A tryptophan, with its broad, flat indole ring, stood out at the site we will be looking at, among acidic, basic and aliphatic side chains carried mostly on helices. It belonged to our target, a DUF2513 domain-containing protein from Burkholderiales.

The target sequence: MKRDWDTIRSVLEEIEGLGEQQFQGAQYSYGQDTPPDETERVRHLLLLRDAGFIQGVRFDSLGGPGIASPELTWEGHELLDIIRSKTVWTKVKSMAKDKGLELSLDAVKALGKVALDQVIGGIA

The starting nanobody: QVQLVESGGGLVQAGGTLKLSCAASGSTFNIYYMAWYRQAPGKQRELVASIYKYGGIKYADSVKGRFTISKDNAENTLYLRMNSLKPEDTAVYYCKAAQLVGEEFEGYWGQGTQVTVSS

Modelled complex:
Amino acid sequence: MKRDWDTIRSVLEEIEGLGEQQFQGAQYSYGQDTPPDETERVRHLLLLRDAGFIQGVRFDSLGGPGIASPELTWEGHELLDIIRSKTVWTKVKSMAKDKGLELSLDAVKALGKVALDQVIGGIA
Amino acid sequence: QVQLVESGGGLVQAGGTLKLSCAASGSTFNIYYMAWYRQAPGKQRELVASIYKYGGIKYADSVKGRFTISKDNAENTLYLRMNSLKPEDTAVYYCKAAQLVGEEFEGYWGQGTQVTVSS
Repeated sequence: MKRDWDTIRSVLEEIEGLGEQQFQGAQYSYGQDTPPDETERVRHLLLLRDAGFIQGVRFDSLGGPGIASPELTWEGHELLDIIRSKTVWTKVKSMAKDKGLELSLDAVKALGKVALDQVIGGIA
Repeated sequence: QVQLVESGGGLVQAGGTLKLSCAASGSTFNIYYMAWYRQAPGKQRELVASIYKYGGIKYADSVKGRFTISKDNAENTLYLRMNSLKPEDTAVYYCKAAQLVGEEFEGYWGQGTQVTVSS
């Protein structure tokens, strides 16, 4: 699976929306009949869960794994703030480029805290 | 637009306690960051304490253990409880908020409330 930051943002926004709408019992999984782009979204969701940005109950289904009742963790909310702010996200990408770093989840989390503080501290 | 109004300042003796309030009004959705800053005469404005929407809290070294920042989300009100006040805490205290509007943060400042700590 190749990490895609537009997909990560979209997934985090979807899970945030479940909490705001108070949906419970949501399930996400894939199998042989699942379209490739939906499969890729669920794989990103599971990646984010394994990395601690989404919490939820992992289960196995025919054809692949899934997650039930996903919710953003505190870290997931913070990551979403970083990547959906155009100014903050631009700073993170610039900082990573200057340091020769790939945009891993850990790098974005660390650089994002610095970038967020700089953006908020610098607004009038 | 967000409007911020501070209150609770005043004159207090060294060792005393004050509680500052900052009421946010207007379009207050998606306020991701609120903070207290202060500015003493002849000095630059400095961060005192900050709080992110999801609980991240930061304090200036000079106030750690004496000041407590908190926020009441139902009332959209930021608080700063100041214990063991010292004359060097004398300053105008300002409330700041950062709101995510679309994909950009917008910042707002209150007008300030004076805190004077006498020896």

In each round, a script made substitutions in the best design so far, which I will call the template. Every structure here was modeled, and every verdict on binding was a prediction drawn from those models rather than a measurement.

Round one tried Y52R/L100F/E104D, and computed binding went up. The starting nanobody had no reliable placement, so there were no old contacts to compare. Now Arg52, in CDR2, lay against the target's Leu116 and formed a salt bridge with its Asp117. In CDR3, Phe100 rested on target Arg84 and Ser85, while Asp104 hydrogen-bonded to target Ser85 and Thr87. The three shared the credit and became the template.

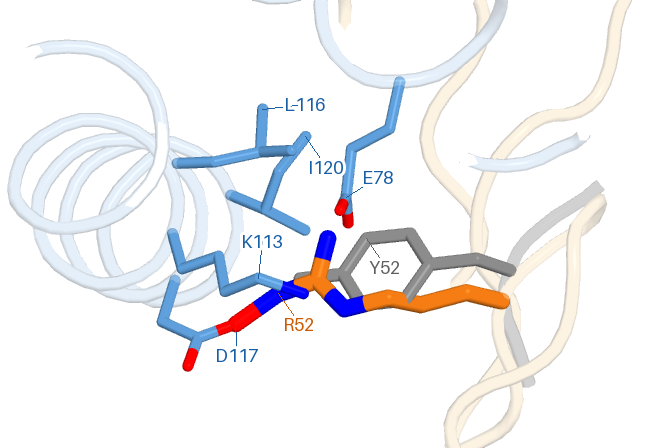
Y52R is shown near target Glu78, Leu116 and Asp117, with the old side chain gray, the new one orange and target residues blue. The close-ups each come from a single predicted structure, whose polar contacts are dashed; the text counts only contacts that most of the models share.

Round two, R52L/K58N, ranked lower, and the template stayed. Both of these CDR2 residues had formed salt bridges with target Asp117, and with neutral replacements the model could not settle on a pose. That acidic patch probably needed a positive partner.

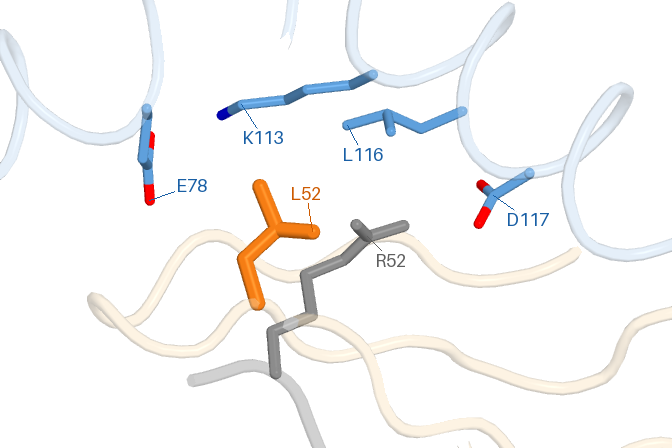
R52L is shown with target Glu78, Lys113, Leu116 and Asp117.

In round three, F100L/G107N was strongly disfavored by the calculation. In CDR3, Phe100 had covered target Arg84 and Ser85, and Gly107 had grazed target Ile123 and Ala124. No dependable pose remained. Leucine may have been a poor stand-in for a flat ring, or the loop may have needed glycine's flexibility.

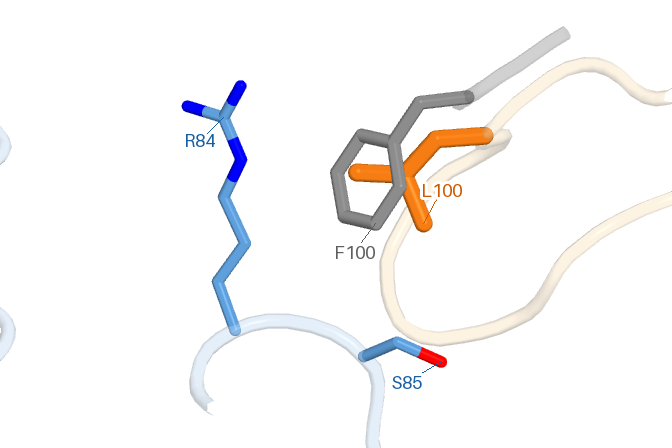
F100L appears beside target Arg84 and Ser85.

Round four brought K96P/F100P, and computed binding went down sharply. Lys96, at the base of CDR3, had leaned on target Ile123 and hydrogen-bonded to the backbone of target Ile120, Gly121 and Ile123. Proline cannot donate such bonds and restricts the backbone, which, along with losing the binder's Phe100 ring, could explain why no convincing complex emerged.

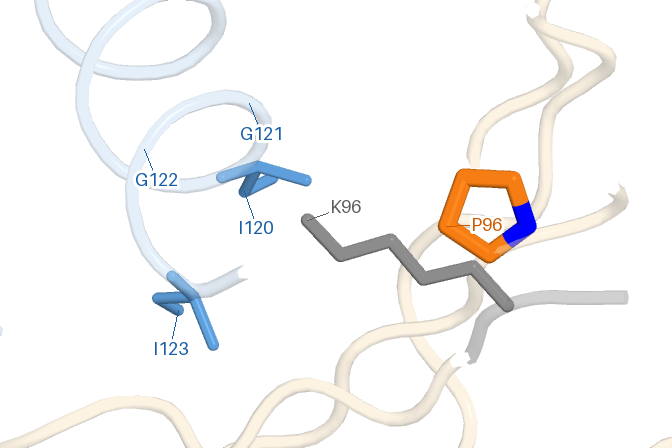
K96P is drawn with the target stretch from Ile120 to Ile123.

With R52K/Y108F in round five, computed binding was essentially unchanged, and the template was kept. Lys52 preserved the salt bridge to target Asp117 but not the packing on Leu116, and Phe108 in CDR3 lost the tyrosine's faint contact with target Ala124. Elsewhere, binder Trp109 gained a hydrogen bond to that alanine's backbone, while binder Glu103 lost its backbone bond to target Lys86. Either positive side chain seemed acceptable at position 52.

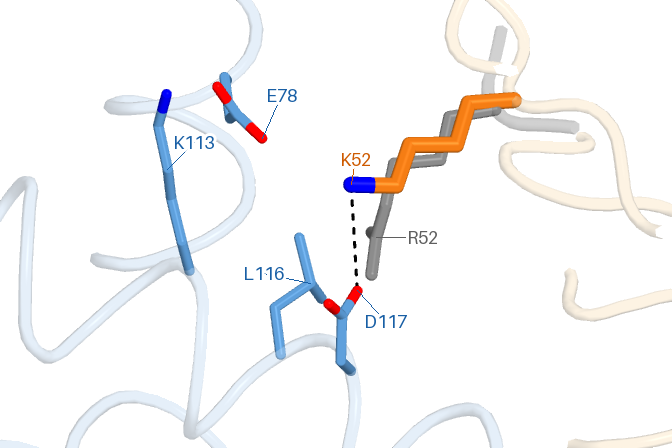
R52K is shown among target Glu78, Lys113, Leu116 and Asp117.

Round six, Y54E/G55S/A98F, was computed to be unfavorable. In CDR2, Tyr54 had lain against the target's tryptophan, Trp74, and its His77, with Gly55 just brushing the tryptophan. Ala98 in CDR3 had lightly met target Ile120 and Ile123. The variant could not be placed with confidence, perhaps through lost aromatic packing or crowding by the larger residues at 55 and 98.

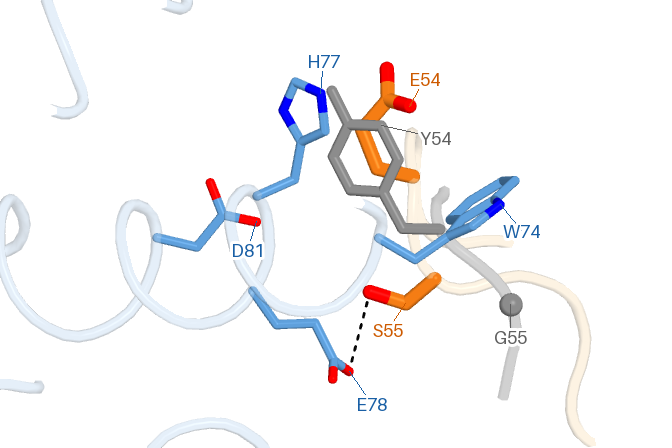
Y54E/G55S appears with target Trp74, His77, Glu78 and Asp81.

A98G/E106Y, in round seven, ranked far lower. Ala98 had made only glancing contact with target Ile120 and Ile123, as had Glu106 with the latter, and afterward there was no trustworthy pose. Such faint contacts did not explain so large a drop from these CDR3 substitutions.

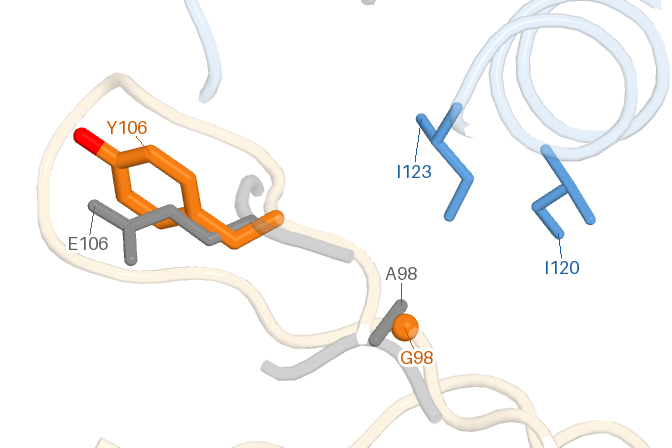
A98G/E106Y is drawn beside target Ile120 and Ile123.

Round eight tried G56L/V101L/D104E, which was predicted to destabilize the complex and left its arrangement uncertain. Neither Gly56 in CDR2 nor Val101 in CDR3 had held a consistent contact, whereas Asp104 had bonded to target Ser85 and Thr87. Glutamate carries the same charge one carbon farther out and may have fitted less well, though the leucines could also have mattered.

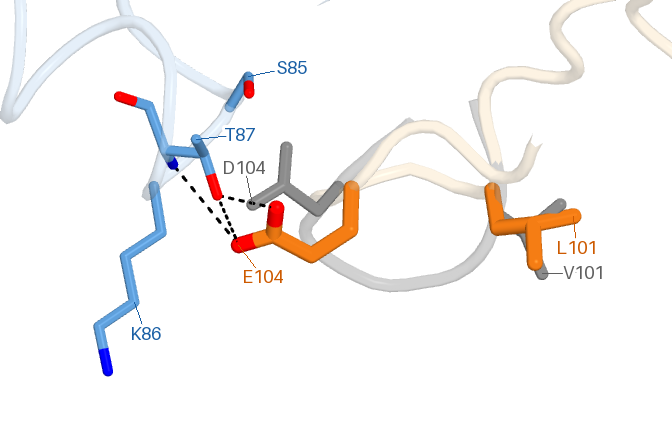
V101L/D104E is shown with target Ser85, Lys86 and Thr87.

In round nine, still on the template from round one, Y33A/Y54E sent computed binding up sharply. Tyr33 in CDR1 had pressed on target Ile120; alanine only skimmed that residue and Ala124. Glu54 gave up the tyrosine's contacts with target Trp74 and His77.

The nanobody also shifted. Its Arg52 now reached target Ile120 and the backbone of Asp117, and its Ala98 settled on target Ile123, while its Lys58 lost the salt bridge and its Lys96 lost some backbone bonds. Removing bulk may have allowed a better seating, but neither substitution was tested alone. Both entered the template.

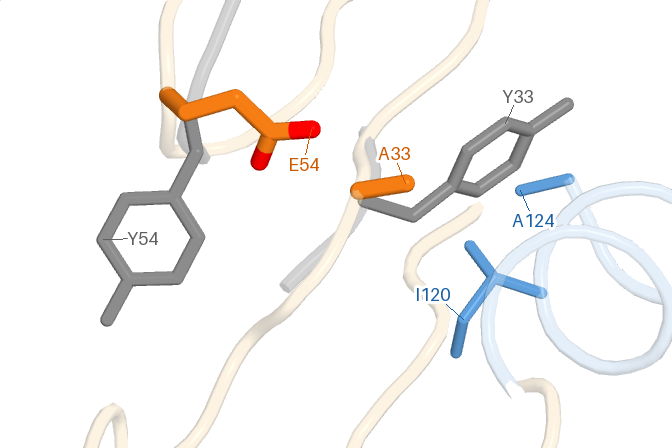
Y33A/Y54E is shown near target Ile120 and Ala124, with the old binder laid onto the new pose.

The calculation strongly disfavored round ten, A33P/S50L. Pro33 lost alanine's light contacts, and position 50 in CDR2 went from grazing target Ala124 to grazing Asp117. The pose moved again: binder Lys96 regained its backbone bonds, but binder Tyr32 left target Asp81, and Arg52 lost its bond to the target backbone. Proline may have distorted CDR1, or leucine may have displaced the nanobody.

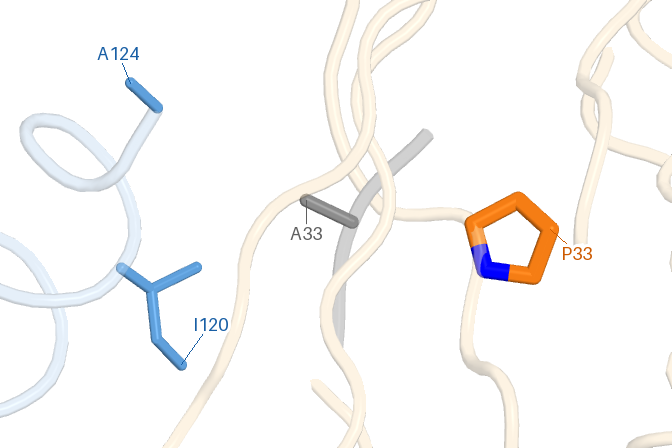
A33P appears beside target Ile120 and Ala124.

Round eleven, G56L/K96W, was predicted to stabilize the complex and became the template. Position 56 still had no lasting contact. Trp96 gave up lysine's hydrogen bond to target Ile123 and lay across both Ile123 and Ala124, a nonpolar surface that plausibly suited a large ring. Binder Tyr37 also met target Ala124, and binder Lys53 paired with target Asp81, though close to the positive Arg84. Meanwhile binder Tyr32 lost its bond to that aspartate, and Arg52 lost the contacts gained in round nine. The contacts pointed to the tryptophan, without excluding a role for Leu56.

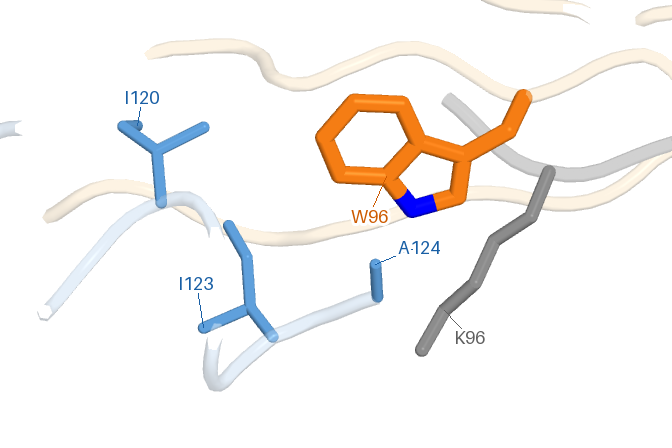
K96W is drawn with target Ile120, Ile123 and Ala124.

With Y32F/F100G in round twelve, computed binding went down steeply. Tyr32 in CDR1 had rested on target Leu116 and Ile120, and Phe100 on target Arg84 and Ser85; the variant had no credible pose. Removing a whole side chain seemed likelier to hurt than removing a hydroxyl, but the two were not separated.

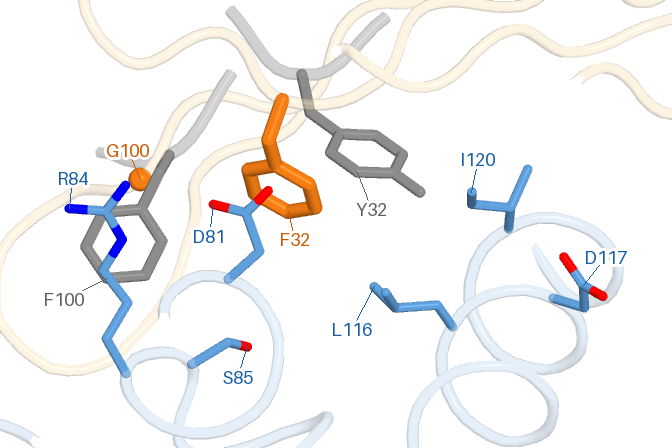
Y32F/F100G is shown with target Asp81, Arg84, Ser85, Leu116 and Ile120.

Round thirteen, E54Y/D104E, restored two starting residues and ranked far lower. Glu54 had by now come to rest on target Trp74; tyrosine added packing on His77 and Glu78 and a hydrogen bond to Asp81. Glu104 kept the bonds to target Ser85 and Thr87 and reached the backbone of Lys86, but no longer packed against Thr87. Binder Glu103 lost its salt bridge to target Lys86, while Lys53 was no longer near the target's Arg84. These mixed changes did not explain the size of the fall: extra contacts were no guarantee of a better prediction.

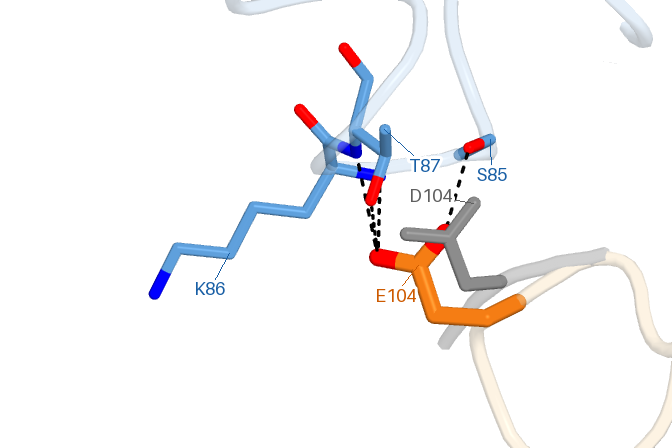
D104E appears with target Ser85, Lys86 and Thr87.

R52P/F100Y/G107L, in round fourteen, was computed to be highly unfavorable. Arg52 had bridged target Glu78 and Asp117, which proline could not do. Tyrosine added a hydroxyl to the ring that had faced target Arg84 and Ser85, and leucine added bulk where Gly107 had skimmed target Ile123. Any of these might have cost the design its well-defined pose.

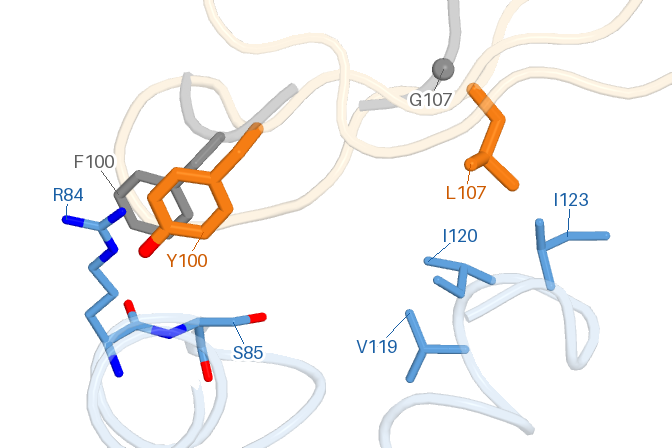
F100Y/G107L is drawn near target Arg84, Ser85, Ile120 and Ile123.

Round fifteen, E54A/W96L, was predicted to destabilize the complex greatly. Glu54 had touched target Trp74, and Trp96 had covered target Ile123 and Ala124. With smaller side chains, no reliable placement was found. Being nonpolar may not have been enough at 96, although losing the glutamate could also have contributed.

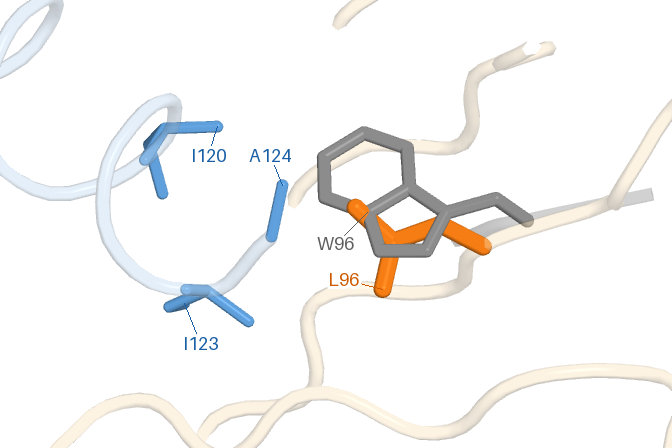
W96L is shown beside target Ile120, Ile123 and Ala124.

The best design was therefore the template from round eleven, carrying Y33A/Y52R/Y54E/G56L/K96W/L100F/E104D. It ranked far higher than the start, with moderate confidence in its predicted interface.

Its sequence: QVQLVESGGGLVQAGGTLKLSCAASGSTFNIYAMAWYRQAPGKQRELVASIRKEGLIKYADSVKGRFTISKDNAENTLYLRMNSLKPEDTAVYYCWAAQFVGEDFEGYWGQGTQVTVSS

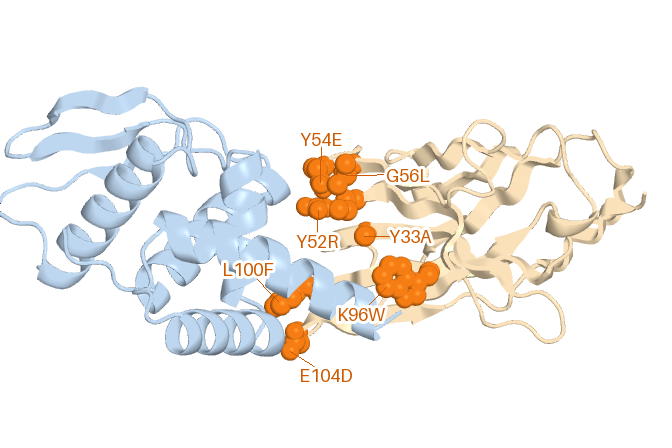
The whole final complex is shown with the target pale blue, the binder pale orange and side chains that differ from the start as orange spheres.

So what did this target want from a binder? The predictions favored positive charge in CDR2, with Arg52 facing target Glu78 and Asp117 and Lys53 facing target Asp81. They favored nonpolar cover for the target's Leu116, Ile120, Ile123 and Ala124, supplied by the binder's Tyr32, Tyr37, Trp96, Ala98, Phe105 and Trp109. Along the target's stretch from Arg84 to Thr87, they favored a binder with phenylalanine at 100, glutamate at 103 and the short aspartate at 104. Alanine at 33 and glutamate at 54 were favored as a pair over tyrosines.

The calculation disfavored designs that removed the charge at 52, replaced Phe100, Ala98 or Gly107, lengthened Asp104, or put proline into the binding loops. Those substitutions always came in company, so take each warning as an inference from the combinations tried.